# Replacements in a minibinder against Bacteroides clarus alpha-L-fucosidase

The starting design is a 79-residue minibinder that lays its second strand alongside a strand of the target, alpha-L-fucosidase from Bacteroides clarus. Nothing here is measured: every structure and every effect is a prediction.

Target sequence: MTAGQIVDNLIDIVSKNGNMMLNVGLRADGSLPETFRDELIKIGNWLKLNGEAIYDTRPFKVYGEGTFSINALVGKKKYADYMYTFTAKDIRFITKENTIYIFILDWPGNGKNIKIQNLNSKEIKNIKSVSFLASREKVRWKQDEDGLYITTPASLIGKYAYAFKVIMK

Starting binder: MYKIRKNSNLFIFINIDDGDFTIISLYFDKNGKVVKSEMSDKEKITYKVEQDEDKNELIVTIYDKDKKEPTKFVFKFVD

Modelled complex:
């Protein structure tokens, strides 16, 4: 598993009210494999930038949008059958107090207008601001009965998965 | 001892060994009881899941045919 796969699955599991443990086999001398040590460092760097949206958080009332659902975990296939590459269409929600974090599990493009259907004006009221978590930059947004629309930043900062921070009043 | 959040639906244990991985999935009911478990691959690894209600603990034991001793993980449920 790569650092990007681990990050995406961590976000997916947390958004679905789950826990993840990563167990890594040691070499006979008690050391970590060097290639996986590098992946752990990459995950750590991602958490320095995005950890606010993971630590001390709770799930939102729906896990997200996209191709993967919790019903597939429970009823039809093993979770392992869904350890696949996520796309920019895979969106996950995580909450803390008056904040909703929107994770997009791949970069949708610079200056791109994205629609978040579950954060429409019927479901979420009184949005104060929307920012890109990695840069702290506020982004252009609008909301109607069909969704919350966000324009992505002009430049990409970070890797693997990208968080937008929605603060309510 | 490890910690696991109360009131969760799911526990995903990922075992990474020499560039390969095995996933063990545990599913909880509303009372925090394990109602289902499954594993992605059974070739080298088997597992056992135990739940001690008195201690509020979840125990996962991993049996690897390449290792002499099993590995036991104990998780305490926390808020």
């Amino acid at each position: 598993m790569t650092a990007g796969q681990i990050v995406d699955n961590l976000i997916d599991i947390v958004s679905k009210n789950g826990n993840m443990m990563l167990n890594v086999g040691l070499r006979a001398d008690g050391s970590l494999p060097e290639t996986f040590r590098d992946e752990l460092i990459k995950i750590g760097n991602w958490l320095k930038l995005n950890g606010e949206a993971i630590y001390d958080t709770r799930p939102f009332k729906v896990y997200g949008e996209g191709t993967f659902s919790i019903n597939a975990l429970v009823g039809k296939k093993k979770y392992a059958d869904y350890m696949y590459t996520f796309t920019a269409k895979d969106i996950r929600f995580i909450t803390k107090e008056n904040t909703i974090y929107i994770f997009i599990l791949d970069w949708p493009g610079n200056g791109k207008n994205i629609k978040i259907q579950n954060l429409n004006s019927k479901e979420i009221k009184n949005i104060k601001s929307v920012s890109f978590l990695a840069s702290r930059e506020k982004v252009r947004w609008k909301q109607d009965e069909d969704g919350l629309y966000i324009t992505t930043p002009a430049s990409l900062i970070g890797k693997y998965a990208y968080a937008f921070k929605v603060i309510m009043k | 001892m490890y910690k696991i959040r109360k009131n969760s639906n799911l526990f995903i244990f990922i075992n990474i060994d020499d560039g390969d991985f095995t996933i063990i999935s545990l599913y909880f009911d509303k009372n925090g009881k394990v109602v289902k478990s499954e594993m992605s691959d059974k070739e080298k690894i088997t597992y056992k899941v135990e739940q001690d209600e008195d201690k509020n603990e979840l125990i996962v034991t991993i049996y690897d045919k390449d290792k002499k001793e099993p590995t036991k993980f104990v998780f305490k449920f926390v808020d």

Binder residues Asn9, Leu10, Ile12, Ile14 and Ile16 make backbone hydrogen bonds along the target from Asn17 to Gly25. Binder Tyr2, Phe11, Phe13, Phe73 and Phe75 gather around target Met21, while binder Phe21 rests on target Met1. Each trial makes replacements in the parent, the best design up to that point.

## F13H and Y27L

What is the predicted verdict on F13H with Y27L? Unfavorable: much weaker binding. Binder Phe13 packs against target Met21 and Asn23 in the parent, whereas binder Tyr27 only grazes target Tyr79. The variant has no reliable placement on the target. Histidine, being more polar, may cover the methionine poorly, though the two replacements cannot be separated.

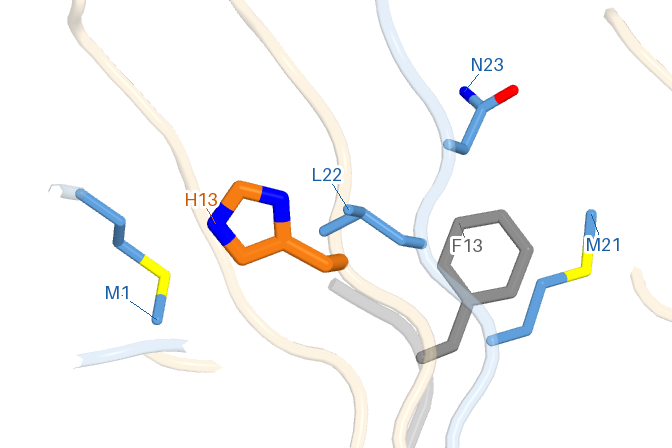
F13H overlaid on the parent's pose near target Met21 and Asn23, with the old side chain gray, the new one orange and target residues blue. These views use one predicted model apiece and draw its polar contacts as dashes; the description keeps to bonds found in a majority of the models.

## S8T, F21W and F73T

Would the binder be expected to bind better or worse after S8T, F21W and F73T? Worse, apparently. In the parent, binder Ser8 hydrogen-bonds to target Asn19, and binder Phe21 and Phe73 lie on target Met1 and Met21, respectively. No dependable pose emerges afterward. Added branching at 8, extra bulk at 21 or the missing ring at 73 could each contribute.

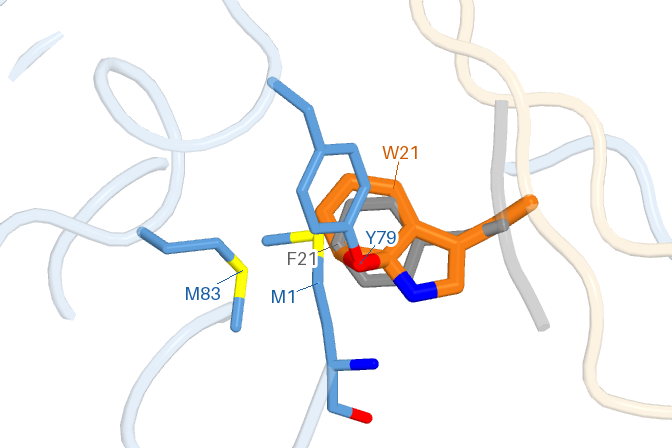
F21W beside target Met1, Tyr79 and Met83.

## I4V and S40A

Would the I4V, S40A variant be modelled as weaker than the parent, or stronger? Far weaker, most likely. Binder Ile4, in the first strand, leans on target Asn19, and binder Ser40, in a loop, brushes target Ala80. The variant finds no convincing position, and these modest contacts do not explain so large a loss.

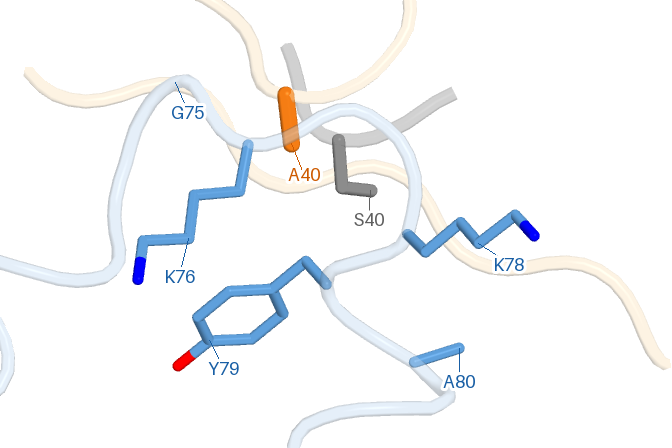
S40A near target Lys78, Tyr79 and Ala80.

## Y2E and E38Q

Do Y2E and E38Q reduce predicted binding? Yes, they reduce it. Binder Tyr2 covers target Met21 and binder Glu38 lies against target Lys78, but the variant's placement is uncertain. Putting a charge beside methionine and removing one beside lysine are both plausible costs.

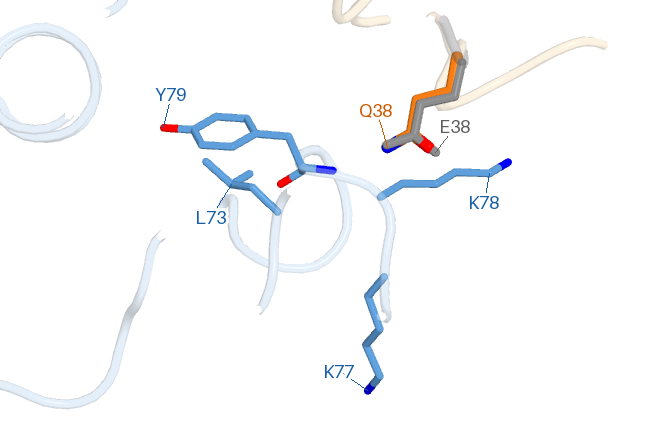
E38Q overlaid on the parent's pose near target Lys77, Lys78 and Tyr79.

## N9S and F11T

How do N9S and F11T affect the computed favorability of binding? It goes up, and this variant becomes the parent. Before, binder Asn9 pairs with the backbone of target Asn17, and binder Phe11 packs on target Asn19 and Met21. Afterward the pose shifts: binder Ser9 pairs with target Asn19, while binder Thr11 pairs with target Asn19 and Met21 and touches target Ile13.

The strand appears to slip by one residue, which changes the side chains facing each part of the target. Binder Ile12 now lies on target Met21, and binder Arg5 trades its hydrogen bonds to target Asn19 and Thr57 for one to Asn17. Threonine suits strands and may favor this alignment, but neither replacement is tested alone.

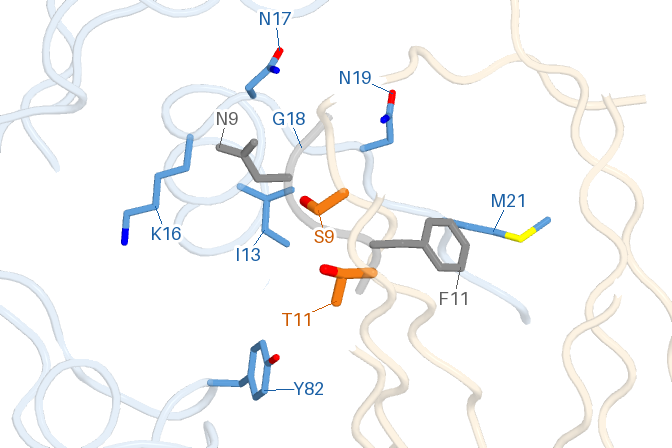
F11T and N9S alongside target Ile13, Asn17, Asn19 and Met21.

## I4T, I12K and K67R

Is the target expected to be bound less tightly after I4T, I12K and K67R? Yes, far less tightly, with no trustworthy pose. In the parent, binder Ile4 contacts target Asn19, binder Ile12 contacts target Met21, and binder Lys67 skims target Gly25. A charge on the paired strand is a reasonable suspect, although Ile4 is also replaced in an earlier large loss.

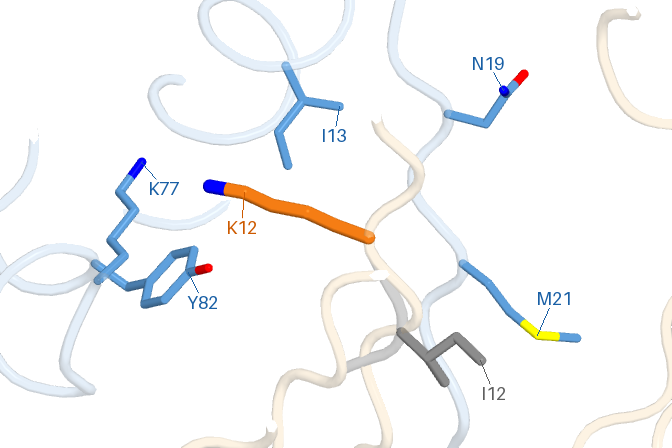
I12K overlaid on the parent's pose near target Asn19 and Met21.

## I14L and F21S

What is the modelled verdict on I14L with F21S? Unfavorable: weaker binding. Binder Leu14 meets target Asn23 more fully than isoleucine does. However, binder Phe21 in the third strand packs among target Met1, Ile6, Leu22 and Phe36, and serine retains only a faint touch on Met1. The pose shifts, and emptying that hydrophobic patch probably outweighs the new contacts.

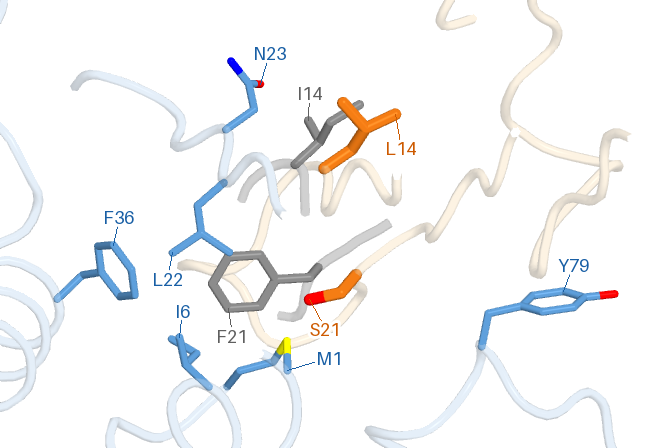
F21S and I14L with target Met1, Ile6, Leu22, Asn23 and Phe36.

## N15F, I23V and S40T

Would predicted binding be better or worse after N15F, I23V and S40T? Better, so all three carry forward. Binder Asn15 offers only backbone pairing with target Asn23. Phenylalanine keeps that pairing and adds packing on target Met1, Leu22 and Phe36, while binder Phe21 gains target Tyr82 and Met83.

Binder Val23 keeps target Tyr82 but loses Tyr79, and binder Thr40 extends its position's reach from target Tyr79 to Lys78 and Tyr82. A ring filling the hydrophobic patch is an appealing explanation, though the credit belongs to the set.

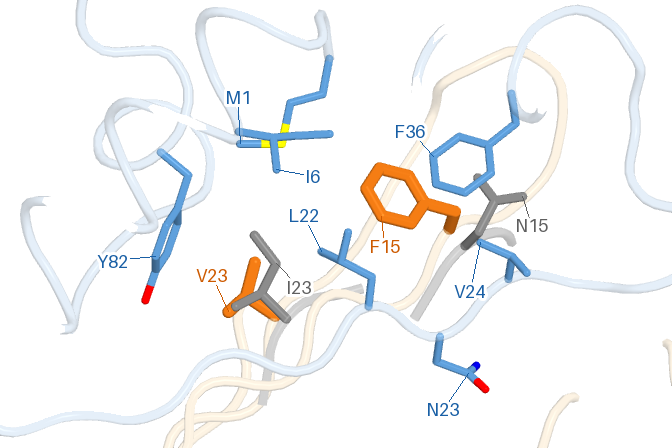
N15F and I23V among target Met1, Leu22, Phe36 and Tyr82.

## R5L and E38K

Would the R5L, E38K variant be predicted to bind more weakly than the parent, or more strongly? More weakly, most likely. Leucine at binder position 5 still packs on target Arg58 and removes a pairing of like charges, but gives up the hydrogen bond to target Asn17. Binder Glu38 hardly reaches target Lys76 and Lys77, and its lysine replacement settles on target Gly75. The lost bond or the positive charge near those lysines may be responsible.

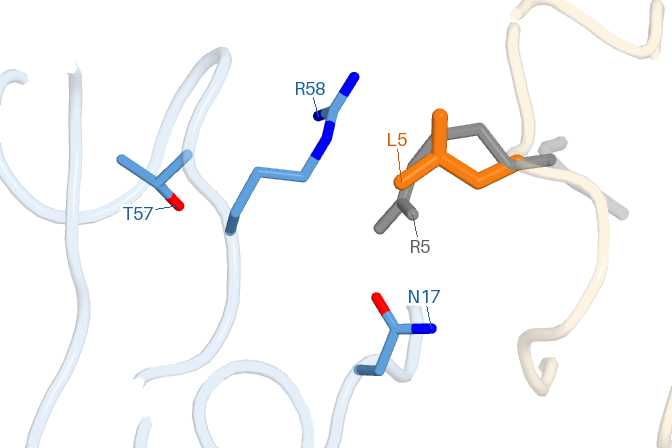
R5L beside target Asn17, Thr57 and Arg58.

## I14S and M39E

Do I14S and M39E reduce computed binding? No, they increase it, giving a new parent. Where binder Ile14 scarcely meets target Asn23, serine packs against it and forms a hydrogen bond. Binder Ile62 also gains contact with that asparagine. Binder Glu39 has no lasting target contact, losing the backbone hydrogen bond that Met39 makes to target Lys76, and binder Asp41 loses its salt bridge to the same lysine. Matching a small hydroxyl to an amide is the likelier benefit, but it is not isolated.

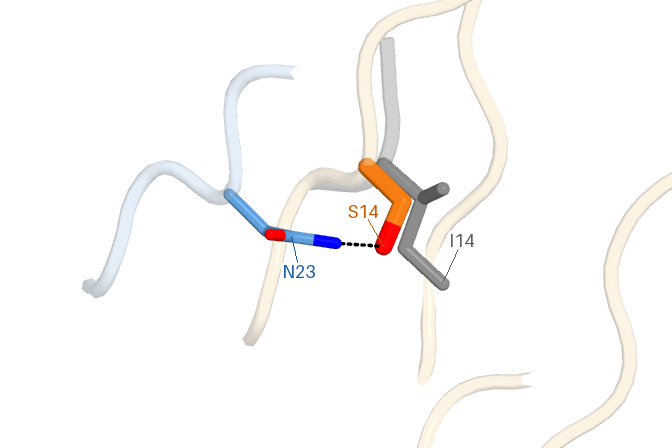
I14S next to target Asn23.

## F21I and S25K

How is the predicted favorability of binding affected by F21I and S25K? It goes down. Binder Phe21 spans target Met1, Tyr79, Tyr82 and Met83, but isoleucine reaches only the first two, and neighboring binder Asp20 loses its hydrogen bond to Tyr79. Binder position 25 merely exchanges a light touch on target Tyr82 for one on Asn71. The smaller side chain at 21 seems the likelier cause.

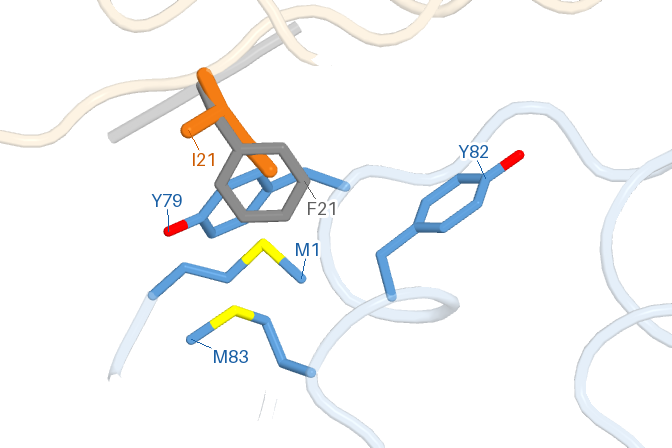
F21I with target Met1, Tyr79, Tyr82 and Met83.

## D17P and D54E

Will the target be bound less tightly in the model after D17P and D54E? No, about equally tightly, and the parent stays. Neither binder aspartate holds a steady target contact. Pro17, at the end of the paired strand, just grazes target Pro33, and Glu54 remains uninvolved in its loop.

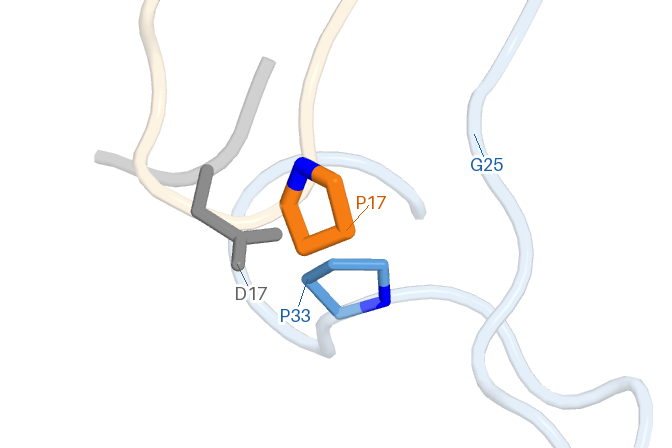
D17P near target Gly25 and Pro33.

## D17P and F21I

What is the computed verdict on D17P with F21I? Unfavorable: weaker binding. Binder Pro17 now packs on target Gly25 and Leu26, yet binder Ile21 again misses target Tyr82 and Met83, and the bond from binder Asp20 to target Tyr79 again disappears. Since D17P is tolerated in the previous trial, the loss points to F21I.

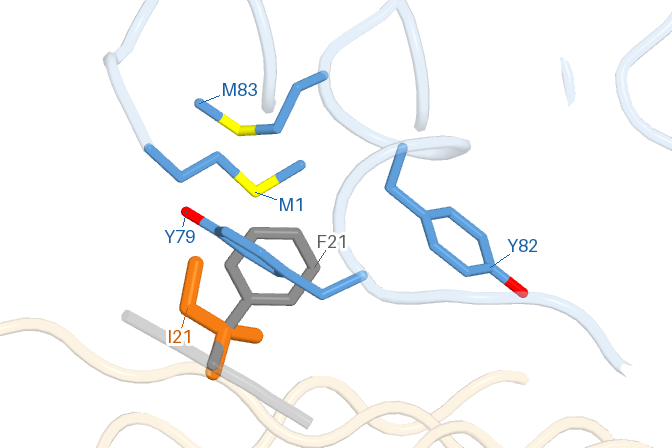
F21I against target Met1, Tyr79, Tyr82 and Met83.

## D17P, S25K and F73K

Would the binder be expected to bind better or worse after D17P, S25K and F73K? Neither, it should be similar, so the parent is kept. Binder Pro17 makes only glancing contacts, while binder Lys25 hydrogen-bonds to target Asn71 and packs on Val74. Binder Lys73 loses the phenylalanine's contact with target Asn23 but keeps Met21, perhaps through its long hydrocarbon stem. Gains and losses may cancel.

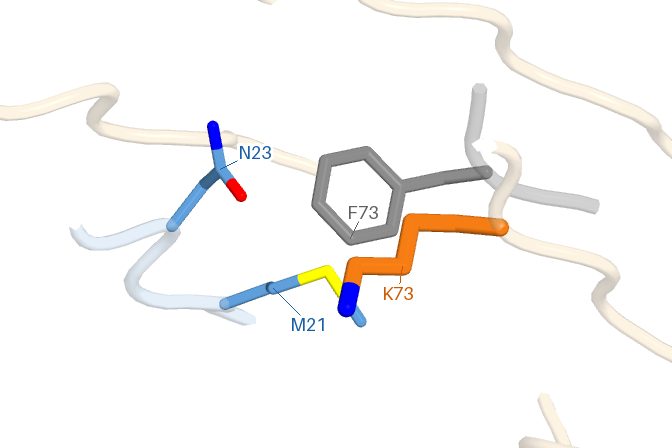
F73K beside target Met21 and Asn23.

## R5Q and F13L

Would the R5Q, F13L variant be modelled as weaker than the parent, or stronger? Much weaker, most likely. Binder Phe13 sits among target Met1, Asn9, Met20, Leu22 and Tyr82 while its backbone pairs with Met21 and Asn23. Binder Arg5 hydrogen-bonds to target Asn17. The variant has no credible pose. Leucine may underfill that central site, though glutamine's shorter reach could also matter.

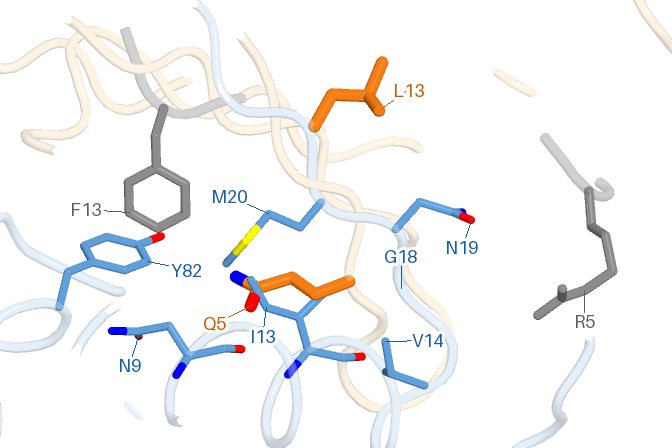
F13L and R5Q overlaid on the parent's pose near target Asn9, Asn19, Met20 and Tyr82.

## The final design

The best design carries N9S, F11T, I14S, N15F, I23V, M39E and S40T. It is predicted to bind far better than the start, with a confidently modelled interface.

Final binder: MYKIRKNSSLTIFSFIDDGDFTVISLYFDKNGKVVKSEETDKEKITYKVEQDEDKNELIVTIYDKDKKEPTKFVFKFVD

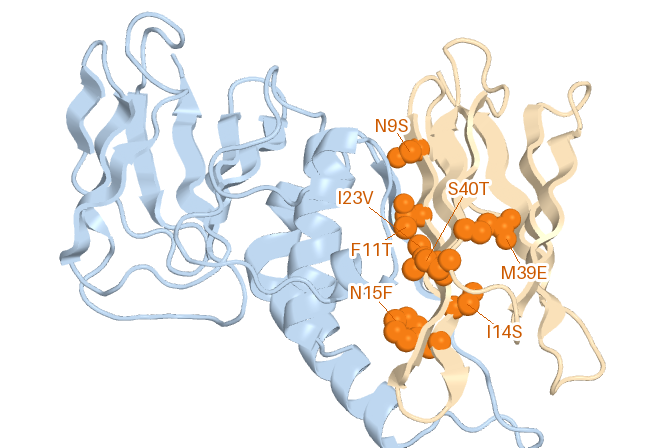
The final complex, with the target pale blue, the binder pale orange and side chains that differ from the start as orange spheres.

## What this target wants

The predictions favor a binder strand that pairs with the target from Asn17 to Asn23 through binder positions 9, 11, 13 and 15. Small polar residues suit 9 and 11, and serine at 14 complements target Asn23. Phenylalanines at 13, 15 and 21 cover the hydrophobic surface formed by target Met1, Leu22, Phe36, Tyr82 and their neighbors. Binder Tyr2, Ile12, Phe73 and Phe75 shelter target Met21, although position 73 can accept lysine alongside other replacements.

The clearest thing to avoid is shrinking binder Phe21. The predictions also favor keeping binder Ile4, Arg5 and Phe13 and leaving positions 2 and 12 uncharged, with the caution that each of these lessons comes from combined replacements.